Engineer: The target is the head-tail connector protein from Pediococcus, and the binder is a 79-residue minibinder.

Target sequence: MKNIPDDIYKAMNEMLHDSVRIPIGVDDGLLNQYLKASSSYVLTYTGTADTVINDDRFIFLCVELASFLYENRTTQVKDIPAPLKMVMDQLALNGFNSVKQEV

Starting design: MPFDYRDYSLDERELRRNLRDFLRDMEDLRREYLRDPRVDKDDARFLFDYFRDRLRRVEHAGTFYQVRRVFLLVLEQLR

Predicted complex (target, then binder):
């Protein structure tokens, strides 16, 4: 149901290419697949409140998780790096509190 | 200054200078957080190491501003 706004998704894609050091126009389809997978995972974990999707931590998480999955695509998948899990937990808590305080 | 997740151009020298300055500020913050009894020391070390390494790979001003802003938000939540 909740689609990521086009401008946010464009920013994520640009940051992902920067994070993996691959120019725009190279591996676009493959990197987009990882970005979709990472964003789906993060949204499932944190929920889809506007306060989550518009949080700079959301964009960062989607990009860094996609970068992690991409760089480890030929190895057995490991647990999410602890720093990323910590950021994801903070974001999830922020989203929960925002919904509770809604008017 | 407002964070902008879109690519914002600085010339290469300015970006490198700003990055070095922020990495130096991060070392000061690291010492502050590691002596704060409210802060889990292992969590702080993991976060500082991750963000330092991530910032060392930054090639564009927009990315620098975004990563810096996220780092500061994450640190605020540690205490």
């Amino acid at each position: 149901m909740k689609n990521i706004p086009d401008d946010i998704y464009k920013a994520m894609n640009e940051m992902l290419h920067d994070s993996v050091r691959i120019p725009i126009g190279v591996d676009d389809g493959l990197l987009n697949q990882y970005l979709k997978a990472s964003s789906s995972y993060v949204l499932t974990y944190t929920g889809t409140a506007d306060t989550v999707i518009n949080d700079d931590r959301f964009i960062f998480l989607c990009v860094e998780l996609a970068s992690f999955l991409y760089e480890n695509r030929t190895t057995q998948v490991k647990d999410i790096p602890a720093p990323l899990k910590m950021v994801m937990d903070q974001l999830a808590l922020n989203g929960f509190n925002s919904v509770k305080q809604e008017v | 200054m407002p964070f902008d997740y879109r690519d914002y151009s600085l010339d290469e020298r300015e970006l490198r200078r700003n990055l070095r300055d922020f990495l130096r500020d991060m070392e000061d913050l690291r010492r502050e957080y590691l002596r704060d009894p409210r802060v889990d020391k292992d969590d702080a070390r993991f976060l500082f190491d991750y963000f330092r390494d991530r910032l060392r790979r930054v090639e564009h001003a927009g990315t620098f501003y975004q990563v810096r802003r996220v780092f500061l938000l994450v640190l605020e939540q540690l205490r």

How does it sit?

Analyst: All structures and outcomes here are computed rather than measured, so real binding may differ. The binder mainly uses helices 2 and 3. On helix 2, Tyr50 hydrogen-bonds to target Glu64 and rests against target Pro83 and Leu84, while Arg54 pairs with target Asp18 and Glu64. On helix 3, Val67 and Val70 cover target Phe60, and Arg69 forms a salt bridge with target Asp56.

Engineer: With that binder as the baseline, is Thr63→Ser predicted to strengthen or weaken binding?

Analyst: Neither; predicted binding stays about the same. This helix 3 threonine only grazes target Asp18, and serine grazes target Met15 and Asp18, so the methyl group seems to matter little here. The baseline stays.

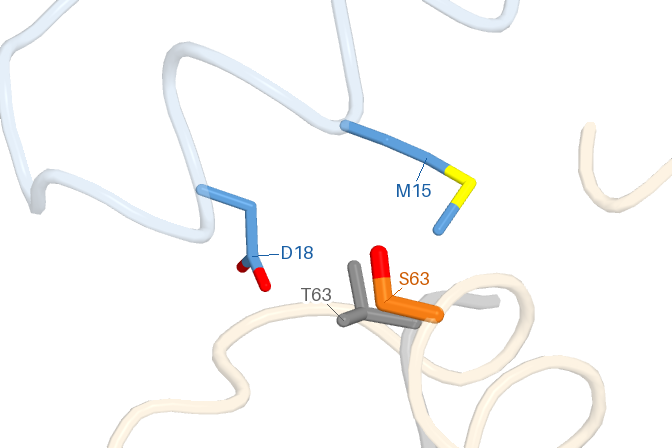
Binder Thr63→Ser, with the old side chain gray, the new one orange, and target Met15 and Asp18 blue. Each close-up shows one of several predicted models, with close polar atoms joined by dashes; the text follows the consensus of the predictions, so the two can differ.

Engineer: Is predicted binding gained or reduced with His60→Tyr and Val70→Glu?

Analyst: Greatly reduced, with no reliable placement of the binder. Its loop residue His60 only brushes target Asp18, but Val70 lies against target Asp56, Arg57 and Phe60. A carboxylate beside an aspartate and an aromatic ring is plausibly costly, though this step cannot separate the mutations.

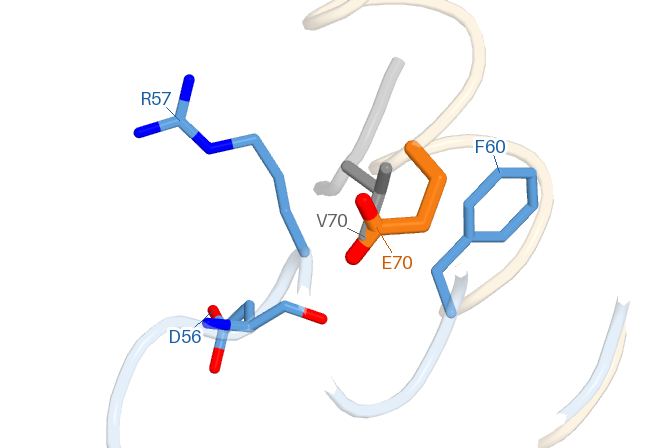
Binder Val70→Glu with target Asp56, Arg57 and Phe60.

Engineer: If Leu47→Phe and Leu73→Phe were made, would binding suffer?

Analyst: Yes, predicted binding would suffer badly. Binder Leu47, on helix 2, meets target Met86, and Leu73, on helix 3, meets target Arg57. Either rigid ring might fit poorly, but the variant's position is too uncertain to tell.

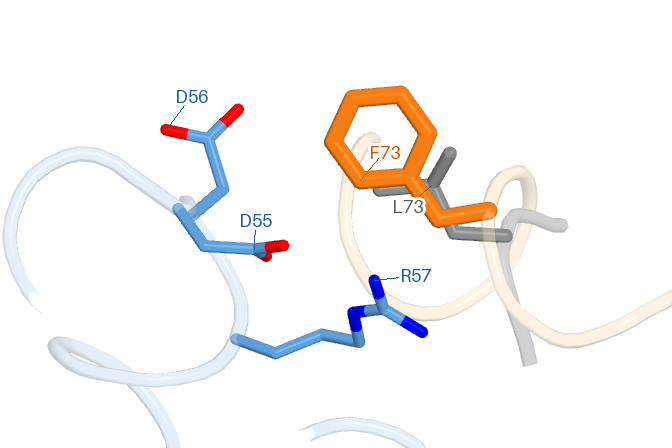
Binder Leu73→Phe with target Asp55, Asp56 and Arg57.

Engineer: Is Val74→Tyr predicted to strengthen or weaken binding?

Analyst: Predicted to weaken it sharply. The valine, on helix 3, nestles against target Val87 and Gln90, with a backbone hydrogen bond to the latter. Tyrosine yields no dependable complex, perhaps because its ring is too large for that space.

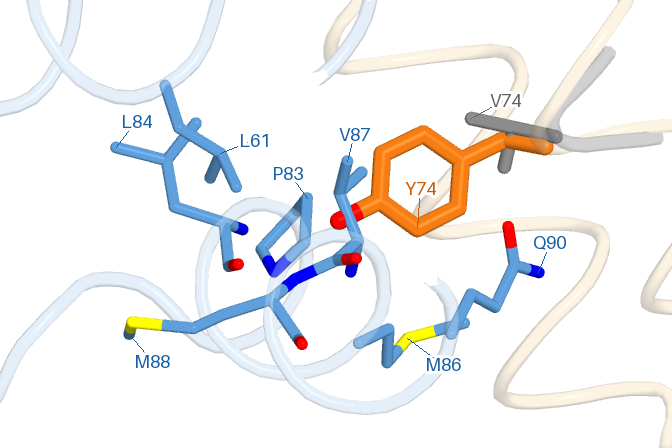
Binder Val74→Tyr laid onto the baseline's pose, with target Leu61, Pro83, Leu84, Met86, Val87, Met88 and Gln90.

Engineer: Is binding gained or reduced with Leu47→Tyr?

Analyst: Reduced, in the prediction. Tyrosine keeps leucine's contact with target Met86 and adds target Pro83, while contacts elsewhere shift both ways. That doesn't explain the loss, though an aromatic ring may suit this spot poorly. The starting design remains the baseline.

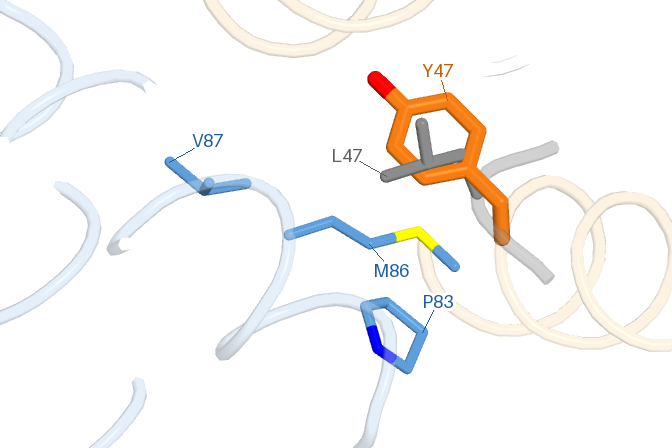
Binder Leu47→Tyr with target Pro83, Met86 and Val87.

Engineer: If Val67→Tyr were made, would binding suffer?

Analyst: No, predicted binding would improve. Valine reaches only target Phe60, whereas tyrosine spans target Met15, Phe60 and Glu64 and hydrogen-bonds to that glutamate. A ring with a polar tip seems well matched to a hydrophobic patch bordered by an acid. Binder Arg54 also gains bonds to target Ser19 and Glu71, and binder Glu59 pairs with target Arg21. This becomes the baseline.

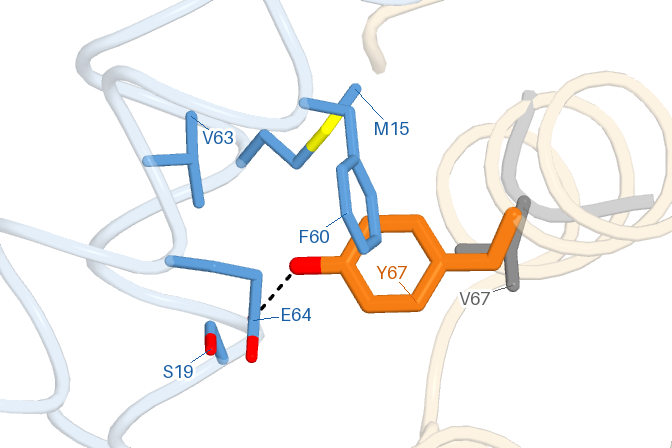
Binder Val67→Tyr with target Met15, Ser19, Phe60, Val63 and Glu64.

Engineer: Are Phe3→Leu and Val70→Arg predicted to strengthen or weaken binding?

Analyst: Predicted to weaken it severely, leaving no trustworthy arrangement. Binder Phe3, in a loop, covers target Ala11, Met15 and Ile59, and leucine may cover less. Binder position 70, over target Phe60, has now fared badly with either charge. That suggests it needs a nonpolar residue, although both steps include another mutation.

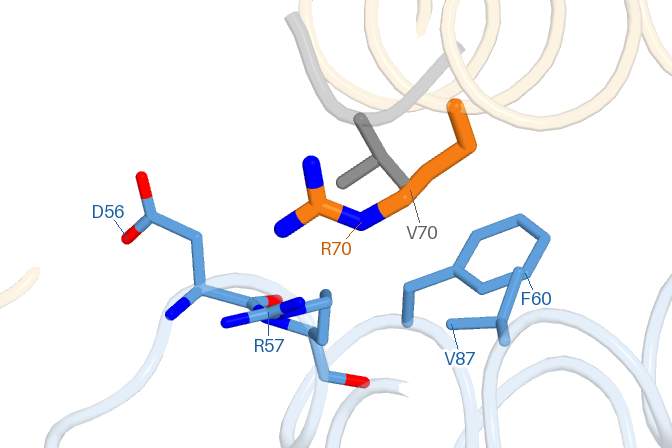
Binder Val70→Arg with target Asp56, Arg57, Phe60 and Val87.

Engineer: Is predicted binding gained or reduced with Phe46→Arg and Gln77→Asn?

Analyst: Gained, and both join the baseline. On helix 2, phenylalanine leans on target Ala82 and Pro83, while arginine only skims those and target Met86. On helix 3, asparagine keeps glutamine's contact with target Gln90. Binder Leu47 picks up target Pro83, but the contacts offer no clear explanation.

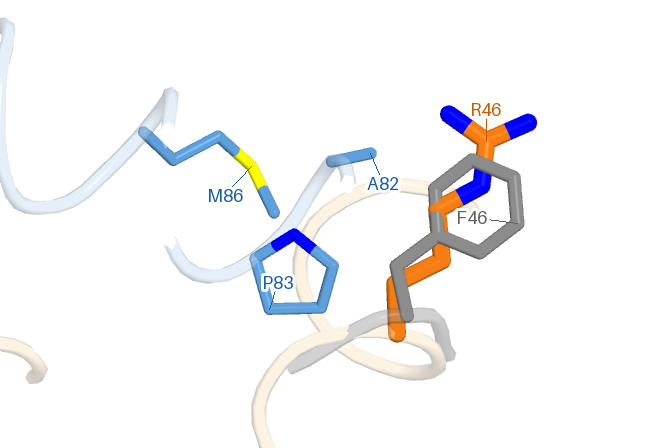
Binder Phe46→Arg with target Ala82, Pro83 and Met86.

Engineer: If Tyr50→Gln and His60→Asn were made, would binding suffer?

Analyst: Yes, it is expected to suffer heavily. Glutamine retains target Pro83 but loses tyrosine's hydrogen bond to target Glu64 and its packing there and against target Leu84. Asparagine gives up the backbone hydrogen bond that binder His60 now makes to target Asp18. Either loss could matter.

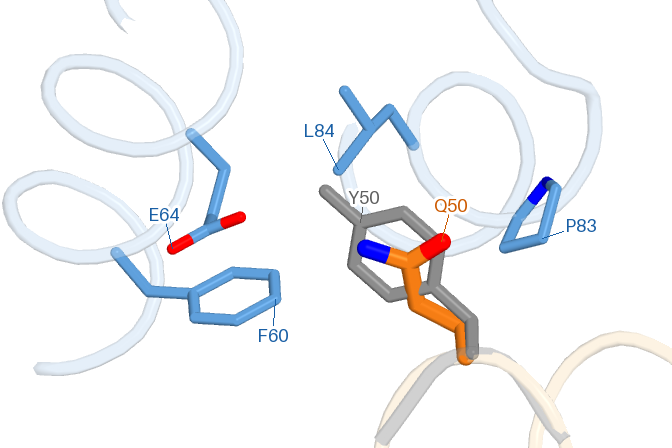
Binder Tyr50→Gln with target Phe60, Glu64, Pro83 and Leu84.

Engineer: Are Tyr50→Glu and Glu59→Met predicted to strengthen or weaken binding?

Analyst: Predicted to weaken it greatly. Binder position 50 again keeps only target Pro83, and its new charge may repel target Glu64. In the loop, methionine still touches target Arg21 but loses the salt bridge to it and the backbone hydrogen bond to target Asp18. Two large drops without Tyr50 implicate that residue, without isolating it.

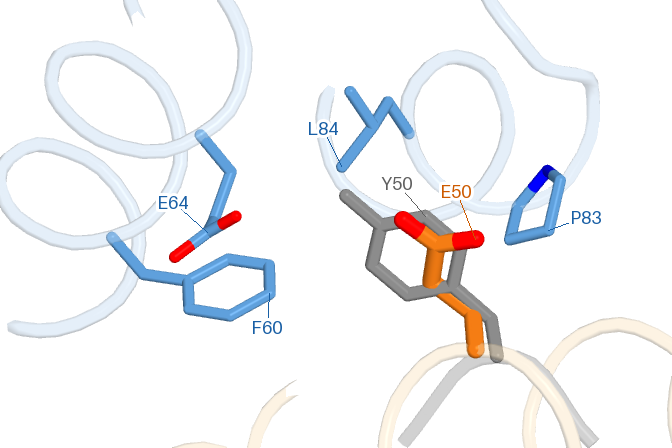
Binder Tyr50→Glu with target Phe60, Glu64, Pro83 and Leu84.

Engineer: Is predicted binding gained or reduced with the reversal Tyr67→Val?

Analyst: Reduced, so Tyr67 stays. Valine holds target Phe60 but cannot reach target Glu64, and binder Tyr50 and Arg54 also lose packing against that glutamate. The tyrosine appears to help organize its neighbors around the acid.

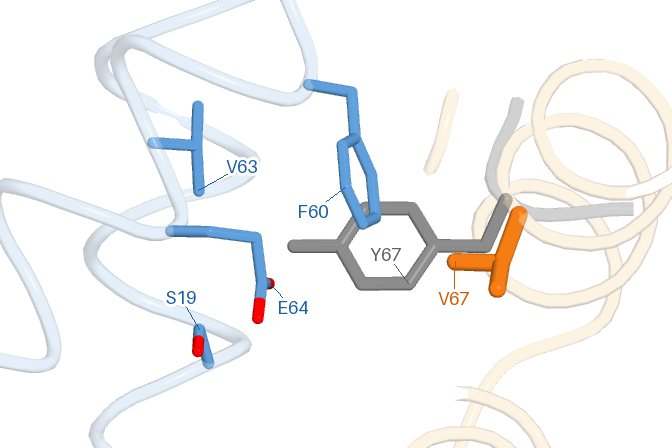
Binder Tyr67→Val with target Ser19, Phe60, Val63 and Glu64.

Engineer: If Arg57→Thr and Gly62→Trp were made, would binding suffer?

Analyst: Yes, modelled binding would fall steeply. Binder Arg57, on helix 2, bonds to the backbone of target Ser19 and pairs with target Glu71. Threonine offers only a backbone hydrogen bond to target Arg21. On helix 3, glycine grazes target Met15, whereas tryptophan presses against target Asp18. Lost charge pairing, added bulk or both may be responsible.

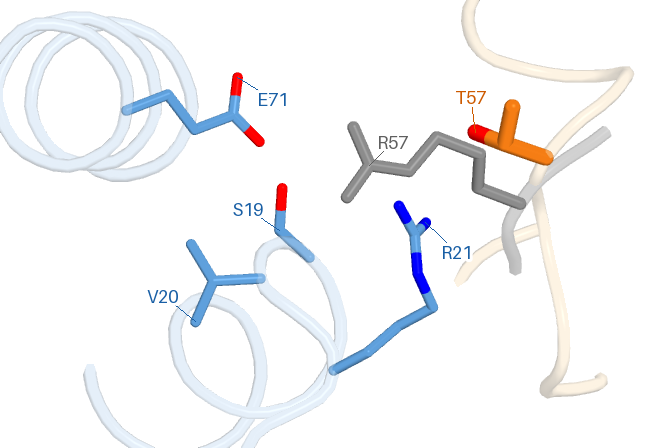
Binder Arg57→Thr with target Ser19, Val20, Arg21 and Glu71.

Engineer: Is Arg69→Leu predicted to strengthen or weaken binding?

Analyst: Predicted to weaken it by a wide margin. Leucine still touches target Asp56 but cannot form arginine's salt bridge. Some packing elsewhere also goes, yet this lone mutation suggests that the aspartate needs a charged partner.

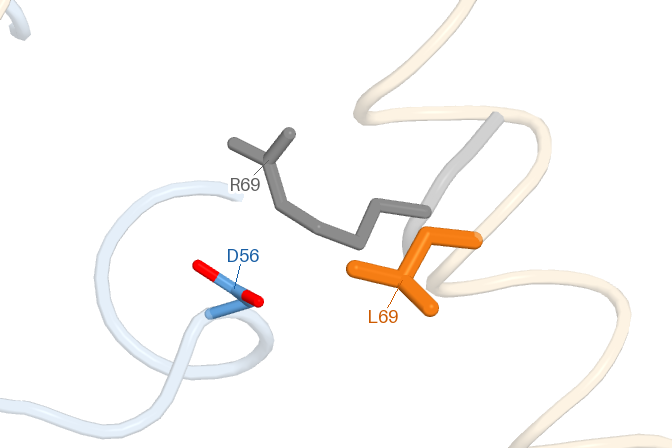
Binder Arg69→Leu with target Asp56.

Engineer: Is predicted binding gained or reduced with Val58→Leu and Gln66→Phe?

Analyst: Gained, and both enter the baseline. In the loop, leucine settles against target Asp18, which valine hardly reaches. On helix 3, glutamine touches target Met15 and bonds to the backbone of target Asp56. Phenylalanine trades that bond for packing across target Met15, Asp56, Ile59 and Phe60. Covering this largely hydrophobic patch plausibly helps, but the credit belongs to the pair.

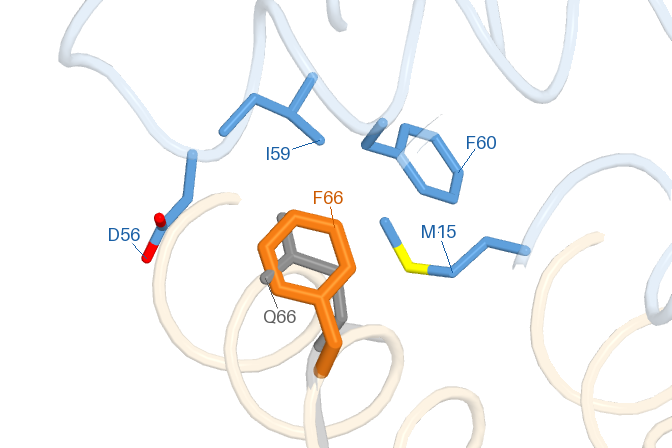
Binder Gln66→Phe with target Met15, Asp56, Ile59 and Phe60.

Engineer: If Leu73→Arg and Val74→Ile were made, would binding suffer?

Analyst: No, it is predicted to hold steady, and the baseline stays. Arginine gains a salt bridge to target Asp55 but puts positive charge against target Arg57, effects that may cancel. Isoleucine preserves valine's contacts with target Arg57, Val87 and Gln90.

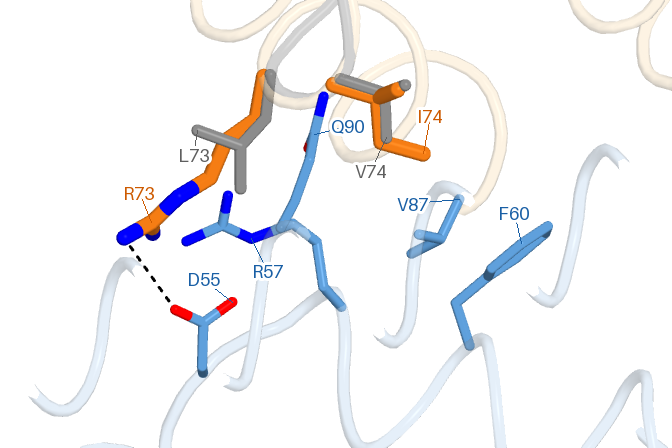
Binder Leu73→Arg and Val74→Ile with target Asp55, Arg57, Phe60, Val87 and Gln90.

Engineer: Is the reversal Arg46→Phe predicted to strengthen or weaken binding?

Analyst: Neither; predicted binding is about level, so Arg46 stays. Phenylalanine rests on target Pro83, which arginine only skims, to no evident benefit. This hints that binder Asn77 mattered more in the earlier pair, though the baseline has since changed.

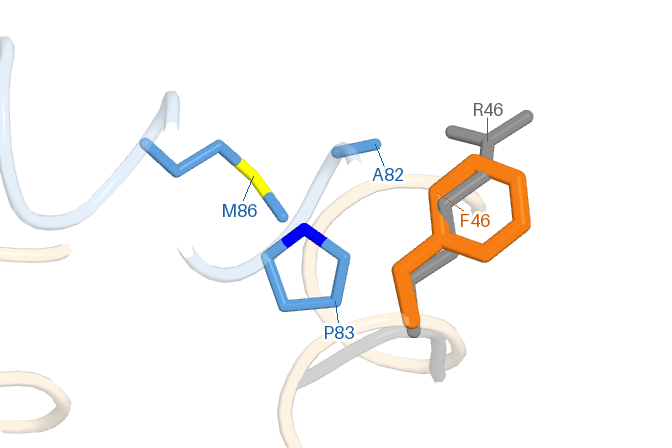
Binder Arg46→Phe with target Ala82, Pro83 and Met86.

Engineer: Is predicted binding gained or reduced with Glu59→Phe and Leu73→Asn?

Analyst: Neither; it's essentially unchanged, and the pair is not kept. Phenylalanine retains the backbone hydrogen bond to target Asp18. It loses the salt bridge to target Arg21, perhaps offset by removing an acid near that aspartate. Asparagine gives up most of leucine's contact with target Arg57.

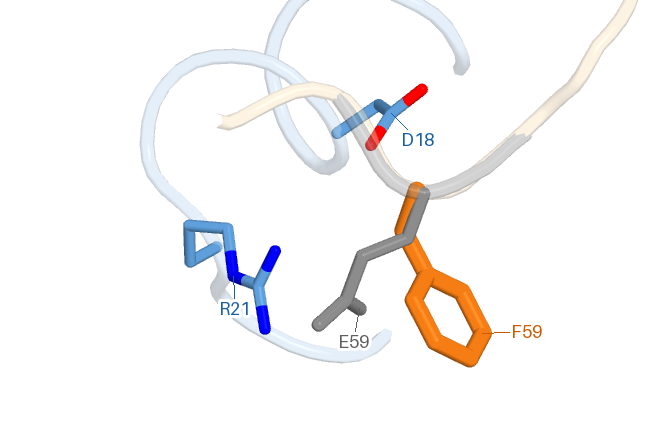
Binder Glu59→Phe with target Asp18 and Arg21.

Engineer: Which design is best overall?

Analyst: The one carrying Phe46→Arg, Val58→Leu, Gln66→Phe, Val67→Tyr and Gln77→Asn. It is predicted to bind far better than the start, with a confidently modelled interface.

Final design: MPFDYRDYSLDERELRRNLRDFLRDMEDLRREYLRDPRVDKDDARRLFDYFRDRLRRLEHAGTFYFYRRVFLLVLENLR

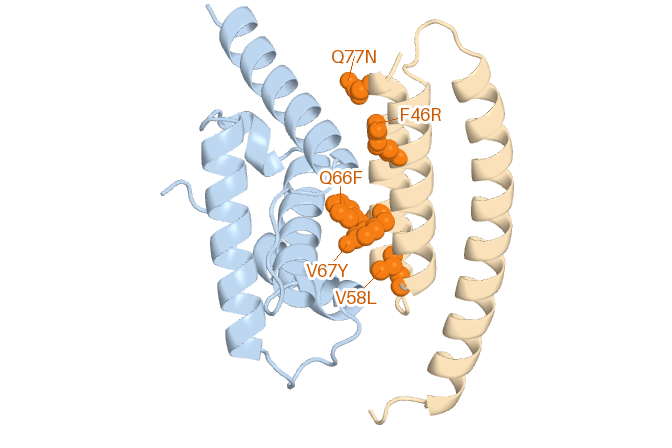
The final complex, with the target pale blue, the binder pale orange and the side chains that differ from the start as orange spheres.

Engineer: What does this target want from a binder?

Analyst: The predictions favor hydrophobic cover over target Met15, Ile59 and Phe60, with polar partners for the surrounding acids. The clearest evidence supports binder Tyr67, bridging target Phe60 and Glu64, and binder Arg69, pairing with target Asp56. Paired mutations also support binder Tyr50 at target Glu64, binder Arg57 at target Glu71, and binder Phe66 on the hydrophobic patch alongside Leu58 in the loop.

They also favor aliphatic side chains at binder positions 47, 70 and 74, while 46, 59, 63 and 73 accept some variety. They argue against aromatic rings at 47 or 74, probably against charge at 70, and against removing the tyrosines and arginines that engage the target's acids.